Reading mutations in a nanobody against a Rieske domain-containing protein

The target is a Rieske domain-containing protein from the Terrabacteria group: MDHAARGAGGRTWGRGGRTRGRSGGEVNPRKGVWTDVGALADFDEGRGKLVHAGAVSAFVFRRGEAVSAVSAICSHLPCELWWDGEQSLLACPCHPVWFTPEGKPKSKYPMPSLNEVKARTTADERVEVLGT

The starting binder is a nanobody: QVQLVESGGGLVQAGASLRLSCAASGSSLNASLYIMGWYRQAPGKQRELVAAIFSVGGFTNYADSVKGRFTISRDRAKNMVYLQMNSLKPEDTAVYYCNFGLFPSGEVRHSWGQGTQVTVSS

The site on the target combines strand residues (Trp82 to Asp84, Ala91, Cys92, Val97, Trp98) with loops (Gly85 to Gln87, Pro93 to Pro96, Ser107 to Tyr109). Numbering runs sequentially along each chain rather than following an antibody scheme. Every structure and outcome here is computed, and none is measured. All mutations are in the binder, and each mutant is compared with the best design so far, called the parent sequence.

1. How do Phe54Leu, Phe103Leu and His110Lys rate together? Result: Harmful to predicted binding. In the parent sequence, CDR2's Phe54 lies against target Pro96, Val97 and Trp98. In CDR3, Phe103 covers target Trp82 and Ala91 to Pro93, while His110 hydrogen-bonds to target Asp84. The mutant has no reliable pose. Losing the flat rings may spoil the fit, but no single mutation can be blamed.

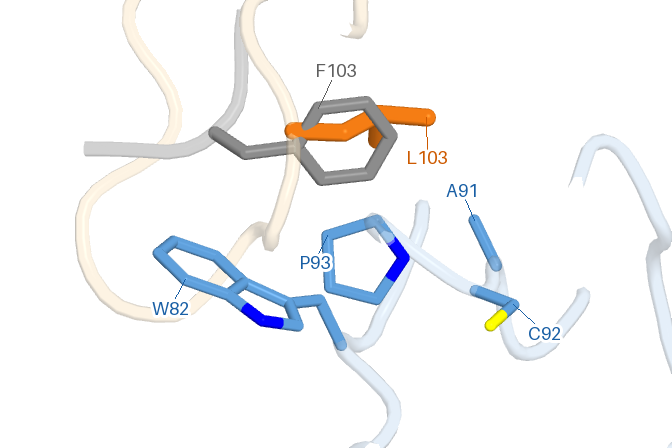
Phe103Leu overlaid on the parent pose, with the old side chain gray, the new one orange, and target Trp82 and Ala91 to Pro93 blue. The close-ups each come from a single predicted structure, whose polar contacts are dashed; the text goes by what most predictions agree on, which may be fewer bonds.

2. Do Gly57Val and Val108Asp weaken binding? Result: Yes, in the prediction, and the pose becomes uncertain. CDR2's Gly57 only grazes target Pro96, whereas CDR3's Val108 pairs its backbone with target Trp83 and rests against Asp84. An aspartate there could repel Asp84, though valine might also strain the CDR2 turn.

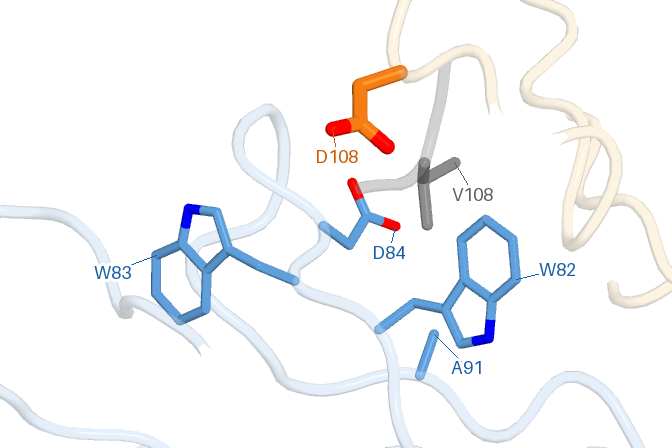
Val108Asp overlaid on the parent pose near target Trp83 and Asp84.

3. Would I regret ordering Leu33Tyr? Result: Probably; computed binding gets worse. CDR1's Leu33 fits against target Pro93 and Cys94, and the mutant cannot be placed with confidence. A longer, rigid ring with a polar tip may not suit this spot.

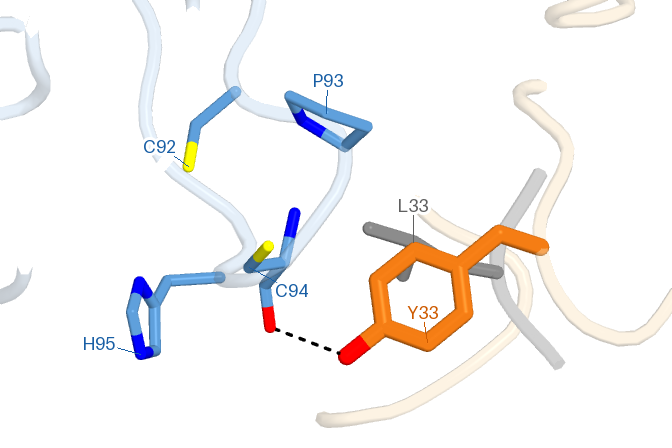
Leu33Tyr near target Pro93 and Cys94.

4. How do Phe59Asp, Thr60Phe and Pro104Tyr rate? Result: Harmful, the model suggests, with no dependable pose. Binder Phe59 lies against target Pro96 and Tyr109, Thr60 skims Trp98, and Pro104 meets Trp82. Either burying a charge or adding bulky rings could be responsible.

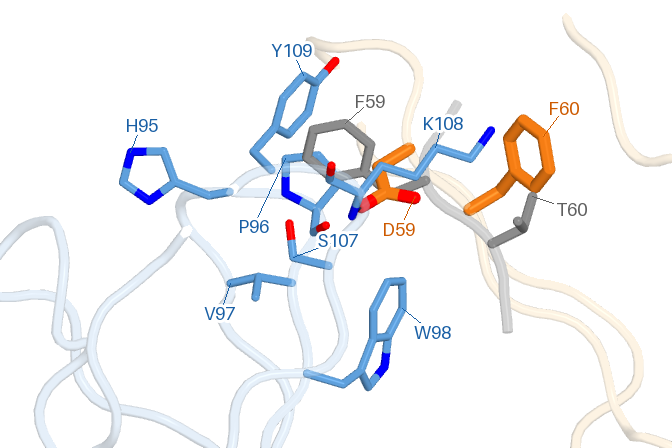
Phe59Asp and Thr60Phe near target Pro96, Trp98 and Tyr109.

5. Does Phe54Leu alone weaken binding? Result: Yes, it is predicted to. The ring's contacts with target Pro96, Val97 and Trp98 give way to an uncertain pose. In this arrangement, branched leucine apparently cannot stand in for a flat aromatic face.

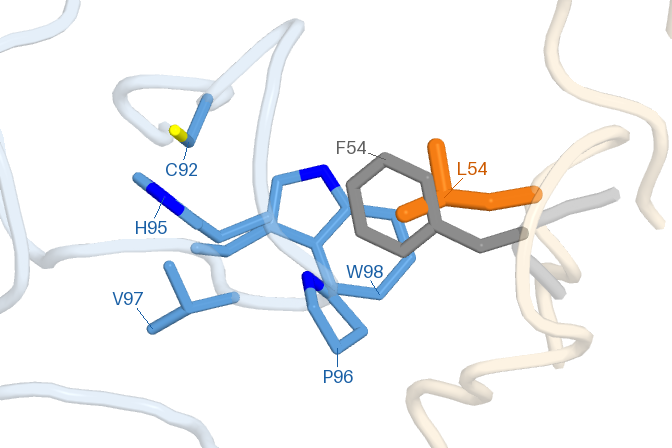
Phe54Leu near target Pro96, Val97 and Trp98.

6. Would I regret ordering Pro104Ala? Result: No, it improves predicted binding and becomes the parent sequence. Proline sits against target Trp82, while alanine only brushes it, so extra contact is not the explanation. Removing proline's backbone constraint may let CDR3 settle more comfortably.

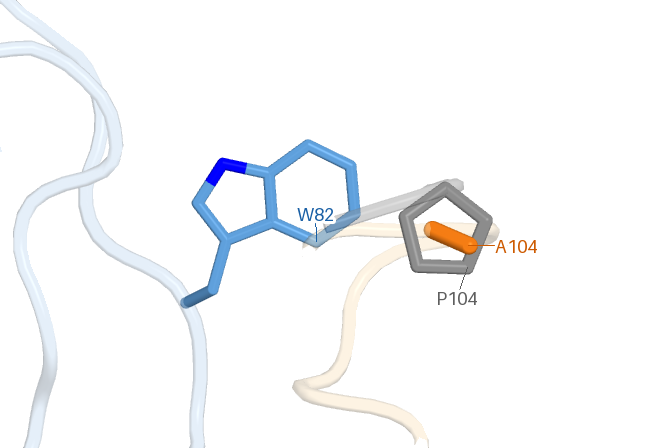
Pro104Ala beside target Trp82.

7. How do Phe54Gln, Phe103Leu and Glu107Tyr rate? Result: Very harmful in the model, leaving no trustworthy pose. The mutant gives up the rings lying on target Pro96 to Trp98 and on Trp82 and Ala91 to Pro93. It also loses the charge behind binder Glu107's salt bridge to target Arg47. These costs cannot be separated.

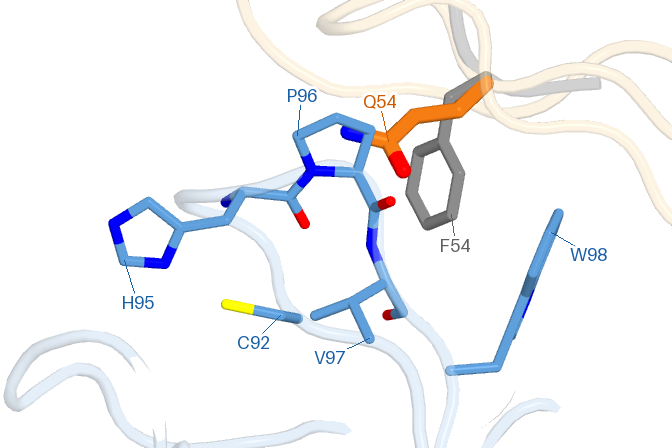
Phe54Gln overlaid on the parent pose near target Pro96 to Trp98.

8. Do Phe54Ser and Ser105Gly weaken binding? Result: No, they are predicted to strengthen it, and both enter the parent sequence. Binder Ser54 trades ring packing for a hydrogen bond to the backbone of target Cys94, while position 105 still just grazes Trp82. The pose shifts: binder Ile35 gains target Pro96, framework Leu49 moves from target Gln87 to Trp98, and binder Tyr39 leaves target Glu86 to hydrogen-bond with Gln87. A small side chain may permit this new seating, although glycine's flexibility could contribute.

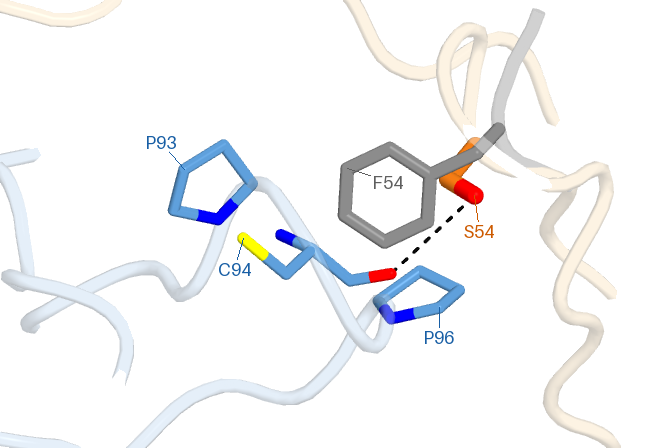
Phe54Ser near target Pro93, Cys94 and Pro96, with the earlier binder overlaid on the new pose.

9. Would I regret ordering Ala52Leu, Val56Thr and Asn61Arg? Result: Probably; predicted binding gets much worse, and the pose is unresolved. In CDR2, Ala52 fits against target Pro96 and Trp98, Val56 skims Cys94, and Asn61 hydrogen-bonds to the Pro96 backbone. Leucine and arginine may be too large for this close approach.

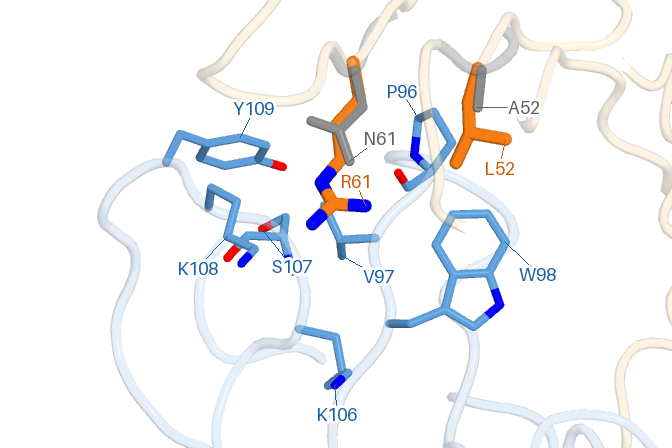
Asn61Arg and Ala52Leu overlaid on the parent pose near target Pro96, Trp98 and Lys108.

10. How do Ser54Phe, Gly105Ser and Glu107Asp rate? Result: Harmful, by the calculation. Binder Phe54 regains target Pro96 to Trp98 at the cost of the Cys94 hydrogen bond, and Ser105 barely reaches Trp82. The shorter Asp107 keeps the salt bridge to target Arg47 but loses Trp83. The pose slides back, with binder Ile35 leaving target Pro96 and Leu49 returning to Gln87. This largely undoes mutant 8 and suggests that the shifted seating is preferable.

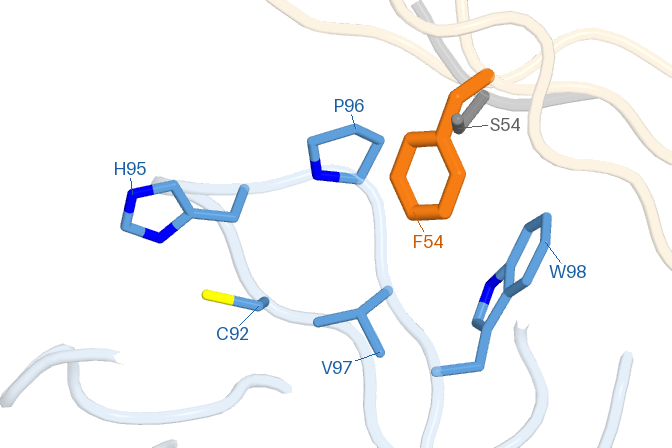
Ser54Phe near target Pro96 to Trp98, with the earlier binder overlaid on the new pose.

11. Do Ala52Leu, Ala104Pro and Gly106Asn weaken binding? Result: Yes, severely in the prediction, and no clear pose emerges. Leucine again enlarges the residue facing target Pro96 and Trp98. The other mutations restrict a CDR3 stretch that lightly touches target Trp82 and Trp83. Both crowding and stiffening are plausible causes.

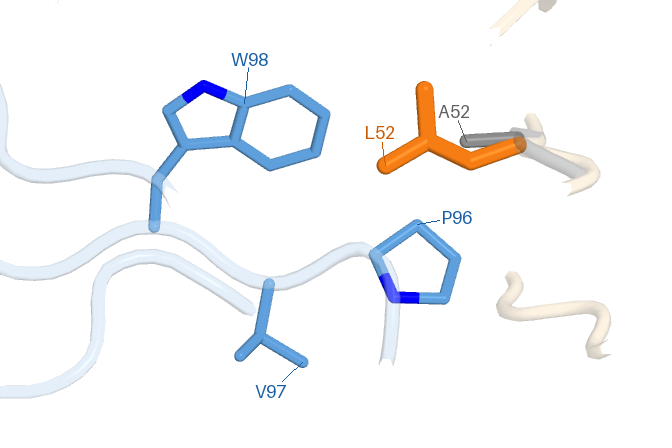
Ala52Leu overlaid on the parent pose near target Pro96 to Trp98.

12. Would I regret ordering Phe59Ala? Result: Probably; modelled binding gets far worse. Binder Phe59 now leans on target His95, and without its ring the pose is uncertain. That packing seems to matter in this parent sequence.

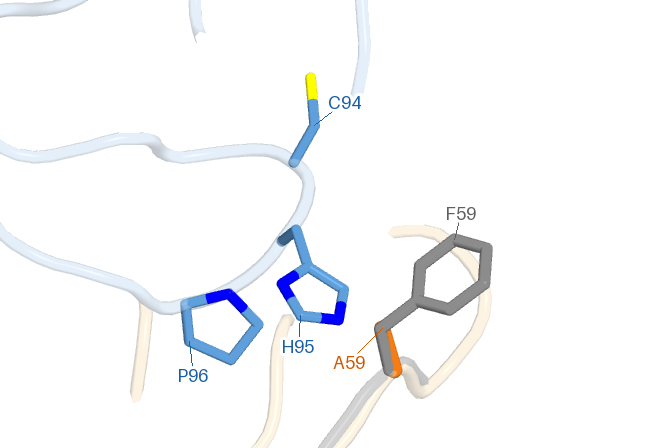
Phe59Ala overlaid on the parent pose near target His95.

13. How do Asn30Ser and Ala104Gly rate? Result: Neutral, most likely, for predicted binding, so the parent sequence stays. CDR1 position 30 makes no lasting contact either way, and glycine skims target Trp82 much as alanine does. Binder Tyr39 gains packing on target Gln87 while Ala52 loses Pro96. Position 104 seems to need little side chain.

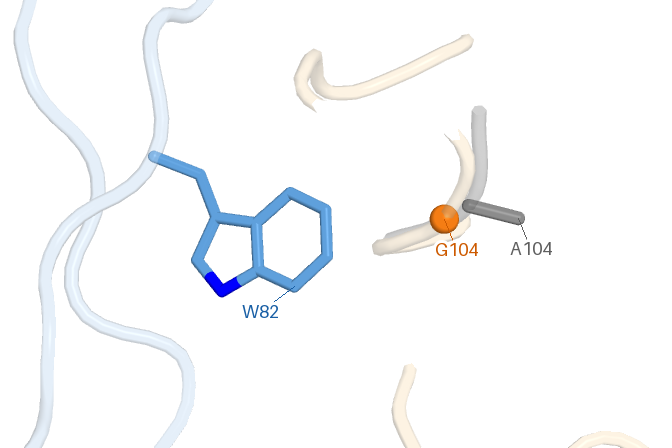
Ala104Gly beside target Trp82.

14. Do Leu33Ala, Ala104Pro and Gly105Leu weaken binding? Result: Yes, computed binding drops sharply, with no credible pose. Alanine removes the bulk that binder Leu33 sets against target Trp82 and Pro93. Proline and leucine also stiffen and enlarge the CDR3 turn beside Trp82, so the blame may be shared.

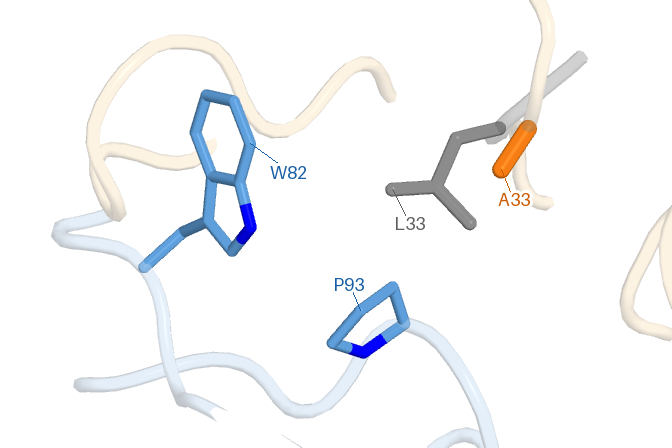
Leu33Ala overlaid on the parent pose near target Trp82 and Pro93.

15. Would I regret ordering Ser32Arg, Phe59Ala and Gly101Ala? Result: No, predicted binding improves, and this becomes the parent sequence. Binder positions 32 and 101 have no steady target contact before or after, and Ala59 still meets target His95. Binder Ser54 gains a hydrogen bond to the target Pro93 backbone, while Ala52 loses Pro96 and Glu107 loses Trp83. The contacts do not explain why Phe59Ala, so costly alone, is accepted here. Its companions may reshape the loops.

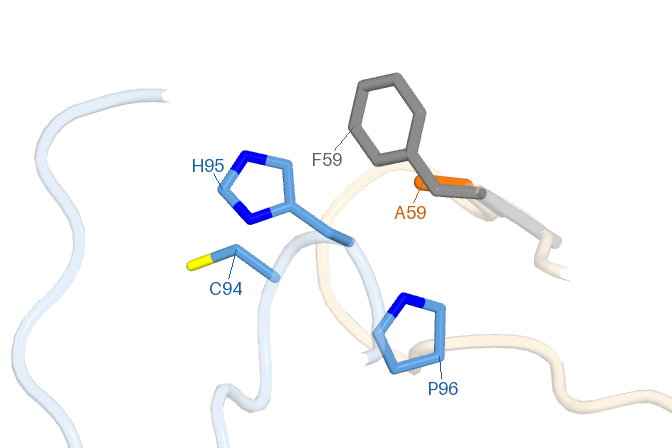
Phe59Ala near target Cys94, His95 and Pro96.

16. How do Ser54Ile, Thr60Trp and Phe103Val rate? Result: Very harmful to predicted binding, without a settled pose. Isoleucine cannot make serine's hydrogen bond to target Pro93, and tryptophan adds bulk where threonine only grazes His95 and Pro96. Valine is probably too short to cover target Trp82 and Ala91 to Pro93, though its share of the loss is unknown.

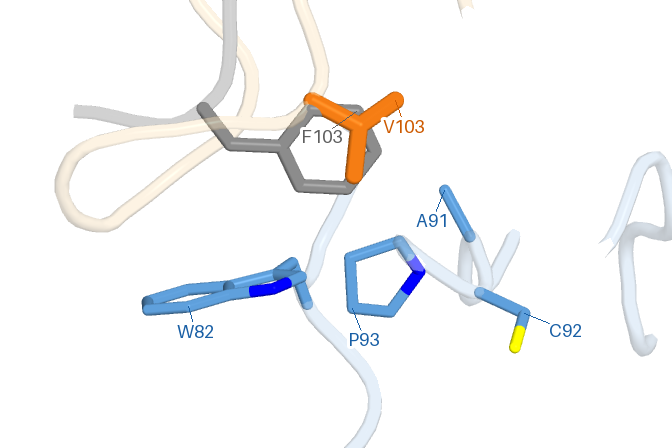
Phe103Val near target Trp82 and Ala91 to Pro93.

17. Do Ser54Leu, Val56Ile and Ala59Leu weaken binding? Result: No, predicted binding looks unaffected, and the parent sequence stays. Leu54 swaps the hydrogen bond for packing on target Cys94, Ile56 drifts out of contact, and Leu59 merely brushes Cys94 to Pro96. Binder Asn61 gains a hydrogen bond to target Ser107 and Glu107 regains Trp83, but binder Leu33 loses Trp82 and Ile35 loses Pro93. The trades seem to cancel, so serine's hydrogen bond looks replaceable.

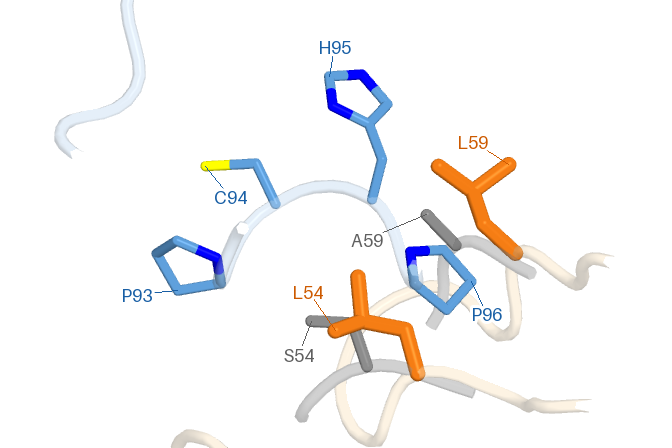
Ser54Leu and Ala59Leu near target Pro93 to Pro96.

The best design is mutant 15, carrying Ser32Arg, Phe54Ser, Phe59Ala, Gly101Ala, Pro104Ala and Ser105Gly. It is predicted to bind far better than the start, with moderate confidence in its interface: QVQLVESGGGLVQAGASLRLSCAASGSSLNARLYIMGWYRQAPGKQRELVAAISSVGGATNYADSVKGRFTISRDRAKNMVYLQMNSLKPEDTAVYYCNFALFAGGEVRHSWGQGTQVTVSS

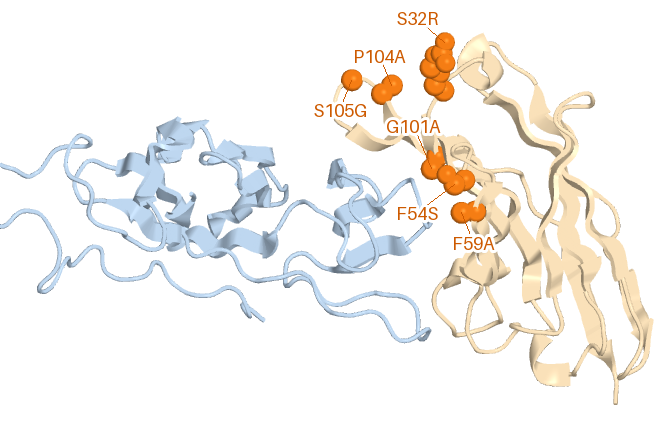
The final complex, with the target pale blue, the binder pale orange and side chains that differ from the start as orange spheres.

What does this target want? The predictions favor nonpolar cover for its Trp82, Pro93, Pro96 and Trp98, supplied by binder Leu33, Ile35, Leu49 and Phe103. Every mutant replacing Phe103 fares worse, though none changes it alone. Polar contacts complete the modelled interface: binder Val108 pairs its backbone with target Trp83, His110 bonds to Asp84, Trp112 to Glu86, and Ser54 and Asn61 to the backbone of the Pro93 to Pro96 loop.

The predictions also favor small residues at binder positions 104 and 105, and serine over phenylalanine at 54, a preference seen only alongside the change at 105. They argue against tyrosine at 33 and proline at 104 and, on weaker evidence from combined mutations, against bulk at 52 or 60 and an acid at 108. Positions 54 and 59 depend on context, so judge a mutation there together with the rest of the sequence.